# A minibinder on the helical patch of a twin-arginine signal protein

The surface covered by the binder was a largely nonpolar helical stretch and a neighbouring polar loop, on an alphaproteobacterial protein annotated as a twin-arginine translocation pathway signal. The binder, 71 residues long, met it with the face of a five-stranded sheet. All structures and binding effects here came from computation, not measurement.

Target sequence: MFDKAKSRRGFLGLGLSAAATLVVSNPVEAAVRRMPERHIHLYNTHTGETLKSVYWAEGHYQTKSIAQISRFLRDHRNNQVHPMDPKLLDMMNSVQRKMGAKGPIHIICGYRSPATNAIMASLSDGVATQSLHTQGKAVDIRLPGHATRHVGKAALSLKAGGVGIYPASDFVHIDTGRVRTW

Starting binder: QIPIKVYIRPRYIILRYELGKGRYVFLLYDKKTGTISFWVVDAKGQISQVSESEVDSEIADAFLEKLKEVQ

The predicted pose of the binder on its target:
């Protein structure tokens, strides 16, 4: 089909000229490549682990970083790992920036395996049987030095998903589901 | 004799026994995988998976008998 020997790949010399071509061929790509990186700095309150990672750079989510963050946010009770929704990381990044927080975000709960969630739901009417924590789409966080209500307001202002505010336990639930609050 | 609470859910059959003071032992039967797991909740509310041998044998036996009854 391709007399494909003439394809742009057969142009290995193009790899040699790519830098010059990049500058000329697409100013939108250049602008996107210059956008600030997105990073995350997390402390896991159950495992004591800390993670600092750039998860979005040059216009793309960084697959290896997302996998590393997903392992960090695992269910600590049985070490089950689930892929975390990258949009959830964007919510955490945005909340931290809006609050001007300098230290790590404290993770109270990340992924919650279906078994763990079933146990929790049997002990409390407040735990949903189909929690977004079981889908890698929710996280419970706190920002030390910042009031729970203020963190919740920052999360709500994003209009990016669900926000639950728990002052007594000092955390905010955020998720990538429908925009809602409780 | 051993008062076991039963919860039937789409994926799990959950058997729960309260040891007192916020402590619990659980058996979970996973209908999707056909497997059994044991779990404990301590007085601080911390949940962990344990082996059957870590559960009191009378409680484990009572759970297994109850599971047979509800299937």
């Amino acid at each position: 089909m391709f007399d494909k020997a003439k394809s742009r790949r057969g142009f290995l010399g193009l790899g040699l000229s790519a830098a010059a071509t990049l500058v000329v061929s697409n100013p939108v790509e250049a602008a996107v490549r210059r956008m600030p990186e997105r990073h995350i700095h997390l402390y896991n309150t159950h495992t004591g682990e800390t993670l600092k990672s750039v998860y979005w750079a040059e216009g793309h989510y960084q697959t290896k970083s997302i996998a590393q963050i997903s392992r960090f946010l695992r269910d600590h009770r049985n070490n089950q790992v689930h892929p975390m929704d990258p949009k959830l990381l964007d919510m955490m990044n945005s909340v931290q920036r809006k609050m001007g927080a300098k230290g790590p975000i404290h993770i109270i709960c990340g992924y919650r395996s279906p078994a763990t969630n079933a146990i929790m739901a049997s002990l409390s009417d407040g735990v949903a049987t189909q929690s977004l924590h079981t889908q890698g789409k929710a996280v419970d966080i706190r920002l030390p030095g910042h009031a729970t209500r203020h963190v919740g307001k920052a999360a709500l202002s994003l209009k990016a998903g669900g926000v639950g505010i728990y002052p007594a336990s000092d955390f905010v639930h955020i998720d990538t589901g429908r925009v809602r609050t409780w | 004799q051993i008062p076991i609470k039963v919860y039937i859910r789409p994926r799990y059959i959950i058997l729960r026994y309260e040891l007192g003071k916020g402590r619990y032992v659980f058996l979970l039967y996973d209908k999707k995988t056909g497997t059994i797991s044991f779990w404990v909740v301590d007085a601080k509310g911390q949940i962990s998976q344990v082996s059957e041998s870590e559960v009191d044998s009378e409680i484990a036996d009572a759970f297994l008998e109850k599971l047979k009854e509800v299937q």

On the target, the helical stretch ran from P114 to L123, and the loop held H76, R77 and N78. Every change was made in the binder, and each design was built from and compared with the running best, initially the starting binder.

## 1. R11I/W39I

R11I/W39I was predicted to impair binding. Binder W39, on strand 4, had bridged the target's loop and helix through N78, A115 and I119, whereas R11, in a binder loop, only grazed target P114. The variant could not be placed reliably. Isoleucine probably lacked the reach of the indole ring, although R11I may have contributed.

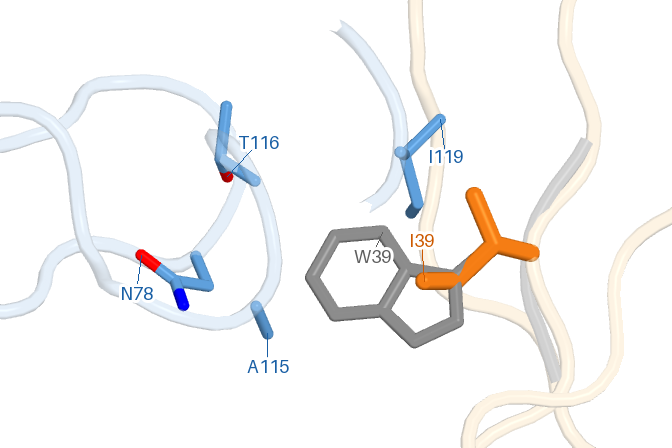
W39I laid onto the earlier pose near target N78, A115, T116 and I119, with the old side chain gray, the new one orange and target residues blue. The close-ups each come from a single predicted structure, whose polar contacts are dashed; the discussion ignores those that don't recur across predictions.

## 2. F26Y/I47V

F26Y/I47V was predicted to be neutral, leaving the running best unchanged. On strand 3, binder Y26 retained the contacts with target I119 and L123 and added a hydrogen bond to S122, while binder R16 lost its bond to that serine's backbone. The shorter V47, on strand 5, kept target R77 and I119 but gave up M120, and binder W39 gained target T116. Gains and losses may have cancelled.

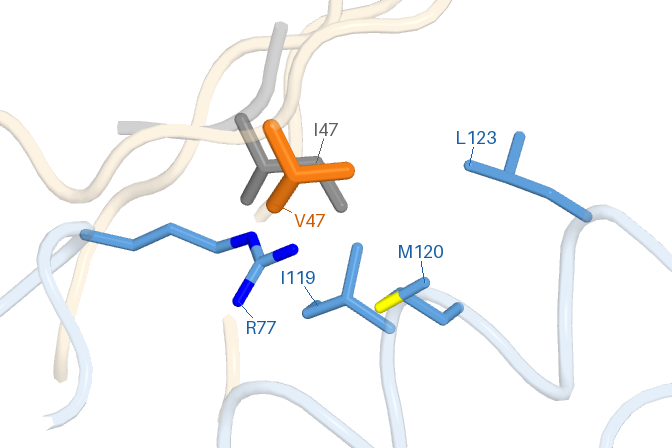
I47V beside target R77, I119, M120 and L123.

## 3. Y7F/Y12S/I47V

Y7F/Y12S/I47V was predicted to weaken binding severely, and no dependable bound structure emerged. Binder Y7, on strand 1, had rested against target S122. Y12, on strand 2, had covered target P114, A115 and A118 and hydrogen-bonded to the A115 backbone. Serine keeps a hydroxyl but has neither tyrosine's length nor its ring, so it probably left those small residues uncovered.

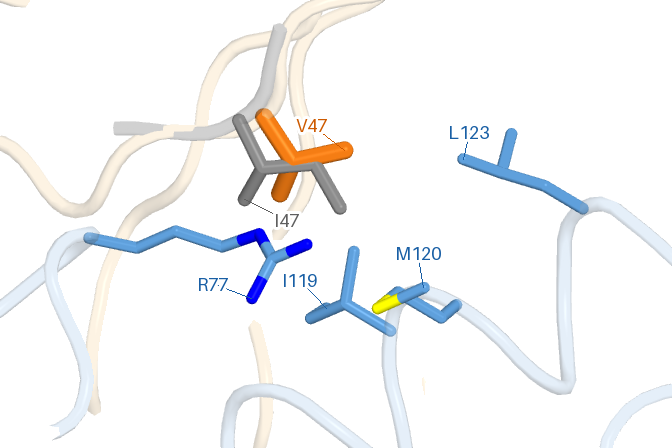
I47V with target R77, I119, M120 and L123.

## 4. Y7F/I47V

Y7F/I47V was predicted to improve binding and became the running best. Binder F7 still lay against target S122, and V47 reached R77, I119 and M120. Binder F26 gained target S122 and W39 gained T116, suggesting a snugger fit. Because design 3 differed only by Y12S, that change accounted for its large predicted loss.

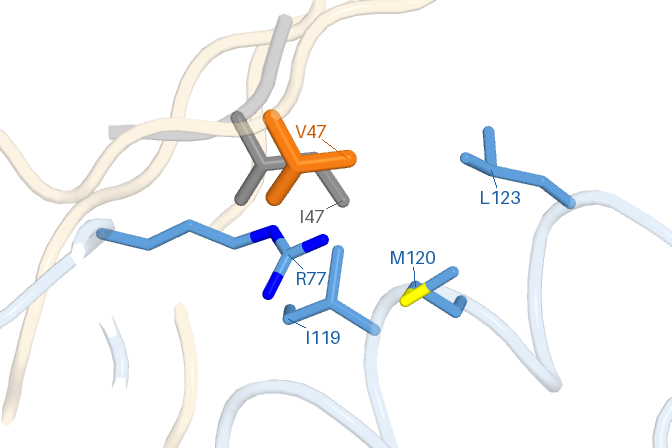
I47V near target R77, I119, M120 and L123.

## 5. R11I/I14Q/L28V

A large drop in binding was predicted for R11I/I14Q/L28V. On strand 2, binder Q14 preserved the contact with target A118 and added a hydrogen bond to S122. However, V28 on strand 3 held only target I119, where leucine had also reached A115, and I11 made no lasting contact. Binder Y12 lost its bond to target A115, and F26 lost S122. The new polar contact apparently could not offset looser packing.

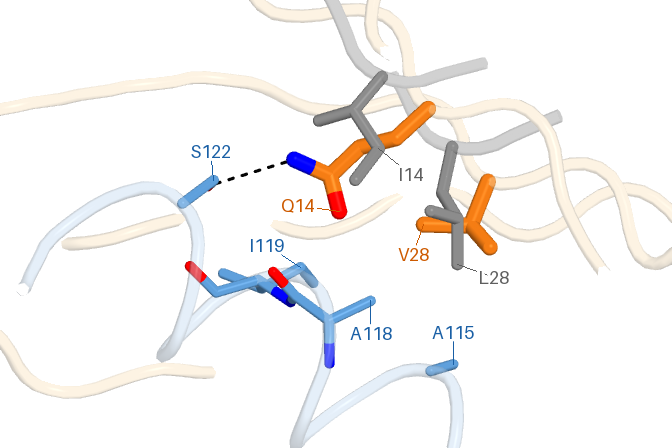
I14Q and L28V facing target A115, A118, I119 and S122.

## 6. L28W/Q49W

L28W/Q49W was predicted to be strongly deleterious, and its placement on the target was uncertain. Binder L28 had fitted against target A115 and I119, and Q49, on strand 5, against N78. Either tryptophan could have crowded the interface, and the second also removed an amide suited to the polar loop.

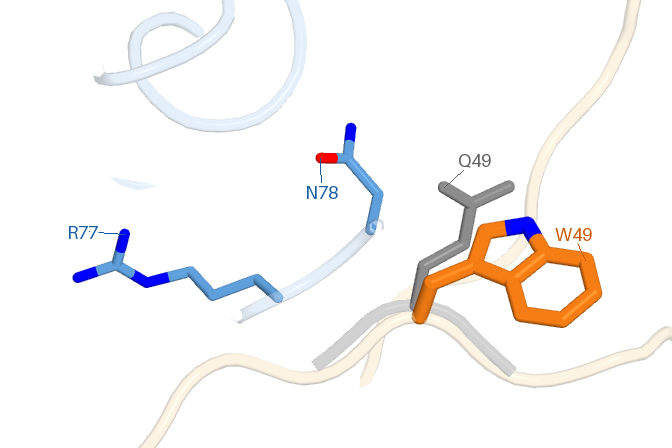
Q49W laid onto the earlier pose beside target R77 and N78.

## 7. Y12K/W39F

Y12K/W39F was predicted to diminish binding sharply. Binder Y12 had covered target P114 and A118 and bonded to A115, while W39 had spanned N78, A115, T116 and I119. No trustworthy new contacts could be assigned. Replacing one ring with a flexible, charged chain and shrinking the other plausibly undermined the hold on the start of the helix.

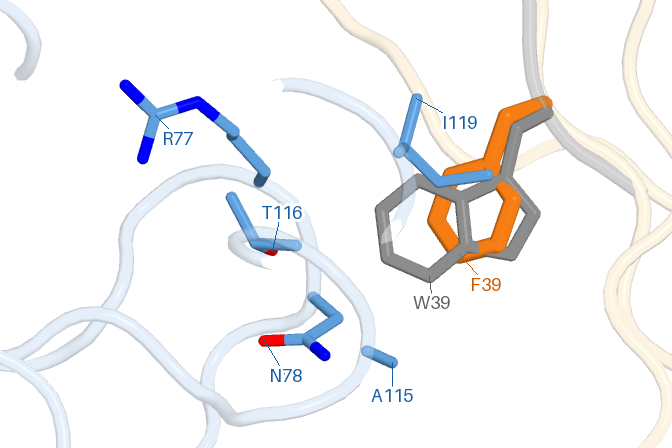
W39F laid onto the earlier pose near target R77, N78, A115, T116 and I119.

## 8. F26N/S48N

With F26N/S48N, binding was predicted to weaken greatly, and the complex was poorly defined. Binder F26 had lain over target I119, S122 and L123, whereas S48, on strand 5, merely brushed R77. The first change seemed the likelier cause, since an amide pays to shed water and finds no partner in isoleucine or leucine side chains.

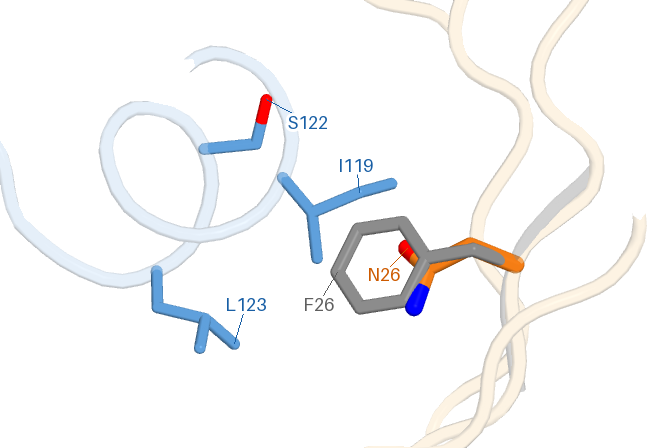
F26N laid onto the earlier pose at target I119, S122 and L123.

## 9. R11Q/Y12W/R16A/L28K

R11Q/Y12W/R16A/L28K was predicted to impair binding severely, with no credible docked arrangement. Alanine could not reproduce the hydrogen bond from binder R16, on strand 2, to the target S122 backbone. Lysine brought charge to where L28 had met nonpolar target A115 and I119, and the other changes altered the binder near target P114. The blame could not be apportioned.

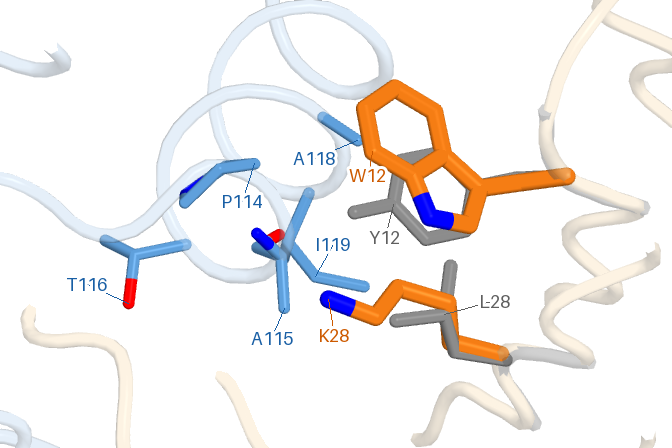
Y12W and L28K laid onto the earlier pose near target P114, A115, T116, A118 and I119.

## 10. R11Q/I14P/F26Y

R11Q/I14P/F26Y was predicted to be highly deleterious, and the binding mode became unclear. Binder I14 had contacted target A118 from within strand 2. Proline lacks the backbone NH used in strand pairing and may have distorted the sheet. F26Y had been tolerated in design 2, while the effect of R11Q, near target P114, remained unresolved.

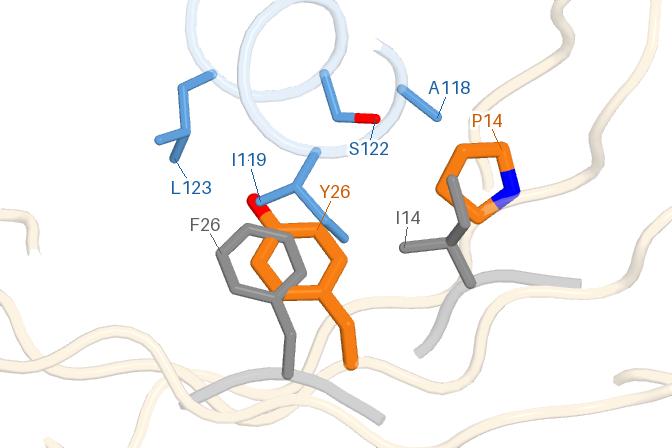
F26Y and I14P with target A118, I119, S122 and L123.

## 11. I14V/Y17H/S48M

I14V/Y17H/S48M was predicted to boost binding substantially and became the running best. Binder V14 traded the contact with target A118 for light touches on I119 and S122, and H17, like the tyrosine before it, stayed off the target. M48 settled against target R77, which serine had only skimmed, and binder R9, in a loop, gained a hydrogen bond to target S122. Methionine suits the hydrocarbon stem of arginine and valine favors strands, but no single change could be credited.

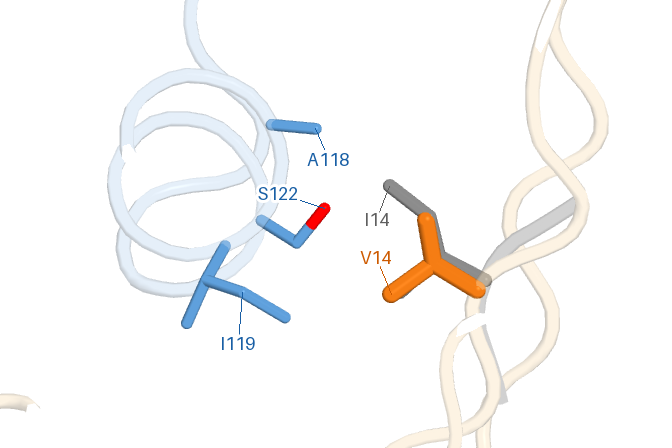
I14V beside target A118, I119 and S122.

## 12. R11I/F26H/Q49N

R11I/F26H/Q49N was predicted to diminish binding greatly, leaving no reliable model of the complex. Histidine put a polar ring where binder F26 had covered target I119, S122 and L123. Binder Q49 had contacted target N78 and formed a backbone-to-backbone hydrogen bond with R77. Asparagine could in principle keep that bond, but has less reach. R11I again altered the loop by target P114, so the cause remained ambiguous.

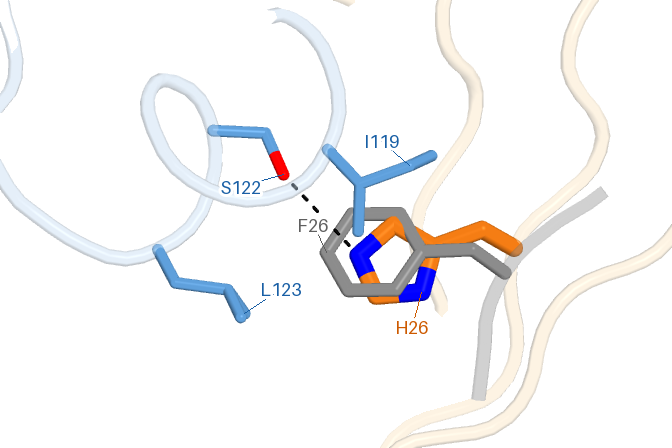
F26H near target I119, S122 and L123.

## 13. F7E/R9L/W39F/M48L

F7E/R9L/W39F/M48L was predicted to weaken binding markedly. Binder F39 retained only target I119, losing N78, A115 and T116. L48 scarcely reached target R77, L9 gave up arginine's hydrogen bonds to target A118 and S122, and V47 lost target M120. Binder E7 lost the contact with target D125, although both E7 and R16 gained hydrogen bonds to S122. As in design 5, new bonds to this serine did not rescue a thinner interface.

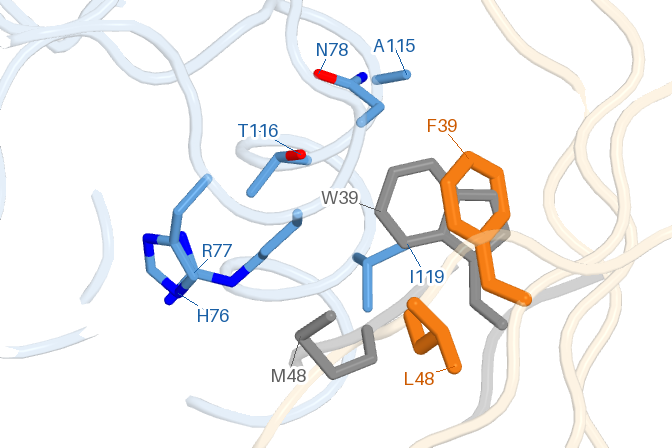
W39F and M48L with target H76, R77, N78, A115, T116 and I119.

## 14. R9K/F26L/S51P/S57K

R9K/F26L/S51P/S57K was predicted to strengthen binding and became the running best. Binder V14 sat more firmly on target S122, yet K9 lost arginine's hydrogen bonds, L26 kept only target I119, and V47 lost I119 and M120. Binder P51, in a loop, and K57, in the helix, lay off the interface. The contacts did not explain the gain, although proline might have stiffened its loop.

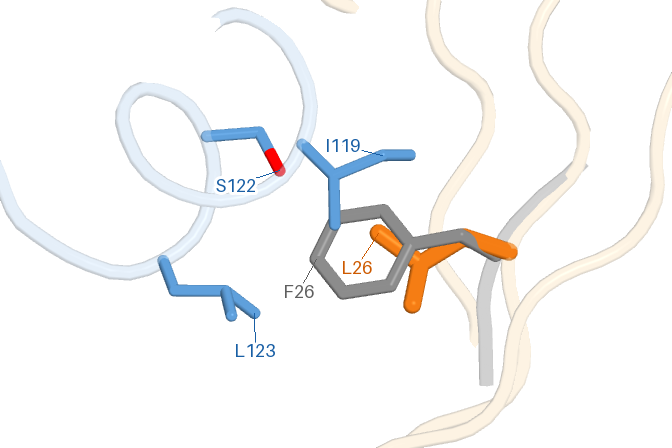
F26L facing target I119, S122 and L123.

## 15. Y12S/Y24K

Y12S/Y24K was predicted to leave binding essentially unchanged and was not carried forward. Binder S12 only grazed target A118, where tyrosine had covered P114 and A118, and L28 lost target I119. On strand 3, K24 maintained the contact with target L123, presumably through its methylene groups.

The contrast with design 3 suggested that the need for Y12 depended on context. Here the tyrosine had already lost its bond to target A115, and other contacts may have taken up the load.

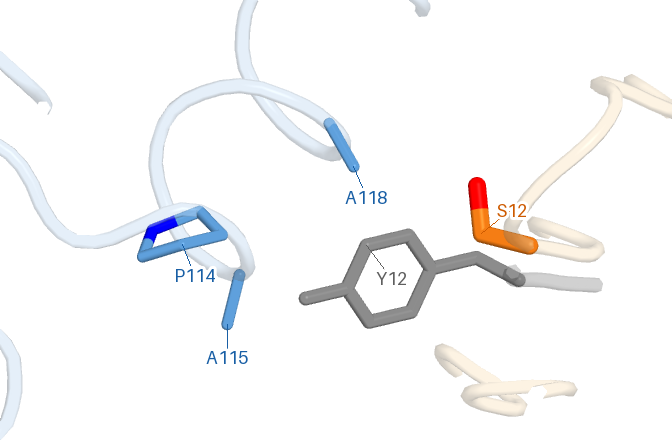
Y12S near target P114, A115 and A118.

## 16. I8D/E54S/E58A

A neutral effect was predicted for I8D/E54S/E58A, so the running best stood. These binder positions, in strand 1, a loop and the helix respectively, had no persistent contact with the target before or after, which probably explained their tolerance of altered charge.

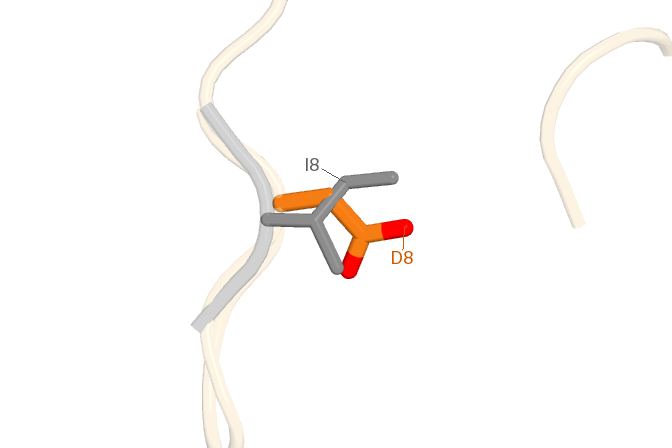
I8D, with no target residue close enough to be drawn.

## 17. Y12I/R16D/L28F/W39T

Y12I/R16D/L28F/W39T was predicted to impair binding heavily, and the binder could not be positioned with confidence. Isoleucine and threonine replaced the rings that had covered target P114, A118, N78, A115, T116 and I119. Phenylalanine added bulk by target A115 and I119, and aspartate could not donate arginine's hydrogen bond to the S122 backbone. Several of these disruptions may have acted together.

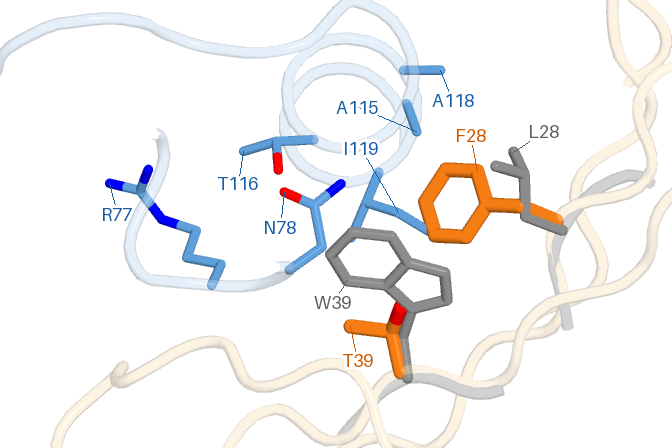
L28F and W39T laid onto the earlier pose near target R77, N78, A115, T116, A118 and I119.

## 18. V41A/V70L

V41A/V70L was predicted to have little effect on binding and was not adopted. On strand 4, binder A41 still met target L123, so a methyl group seemed sufficient there. L70, in the binder's helix, remained away from the target. Binder V47 regained target I119 and M120 without any clear predicted benefit.

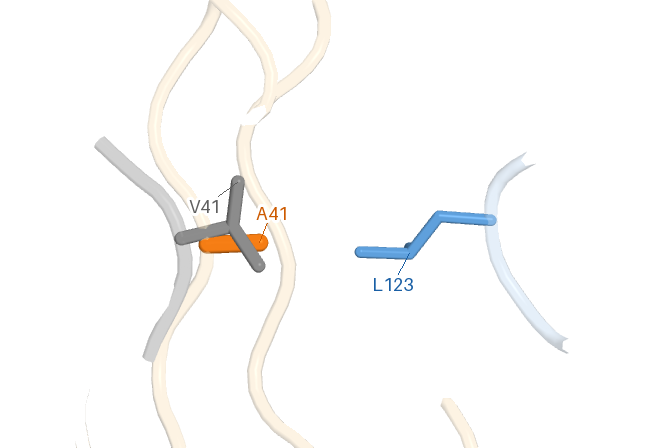
V41A beside target L123.

## The final binder

Design 14 was the overall best, with a confidently modelled interface and much stronger predicted binding than the start. It combined Y7F/I47V, I14V/Y17H/S48M and R9K/F26L/S51P/S57K.

Final binder: QIPIKVFIKPRYIVLRHELGKGRYVLLLYDKKTGTISFWVVDAKGQVMQVPESEVDKEIADAFLEKLKEVQ

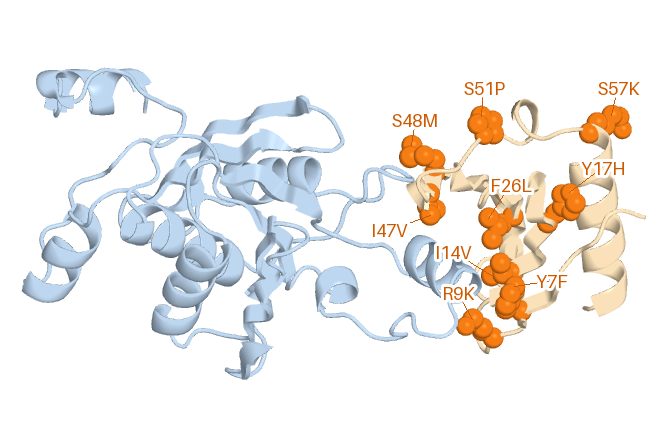
The whole final complex, with the target pale blue, the binder pale orange and side chains that differ from the start as orange spheres.

## What the target wanted

The predictions favored a nonpolar sheet face over the target helix. At its centre were binder W39, spanning target N78, A115, T116 and I119, and the medium-sized L28, against A115 and I119. Every design replacing either was predicted to bind less well, though always alongside other changes. Binder position 26, over target I119, accepted phenylalanine, leucine and in one setting tyrosine.

At the target loop, the predictions favored binder V47 and the long, flexible M48 against R77, with Q49 bonding to its backbone and contacting N78. Around target S122, they favored binder F7, a compact V14 and the hydrogen-bond donor R16. Binder positions 24 and 41, by target L123, were more permissive, and Y12 mattered in an early design but seemed dispensable later.

The modelled results argued against small polar residues at binder position 26, proline within strand 2, and trading nonpolar coverage for extra bonds to target S122. Replacing binder R11 also always accompanied predicted losses, but its own role was never isolated.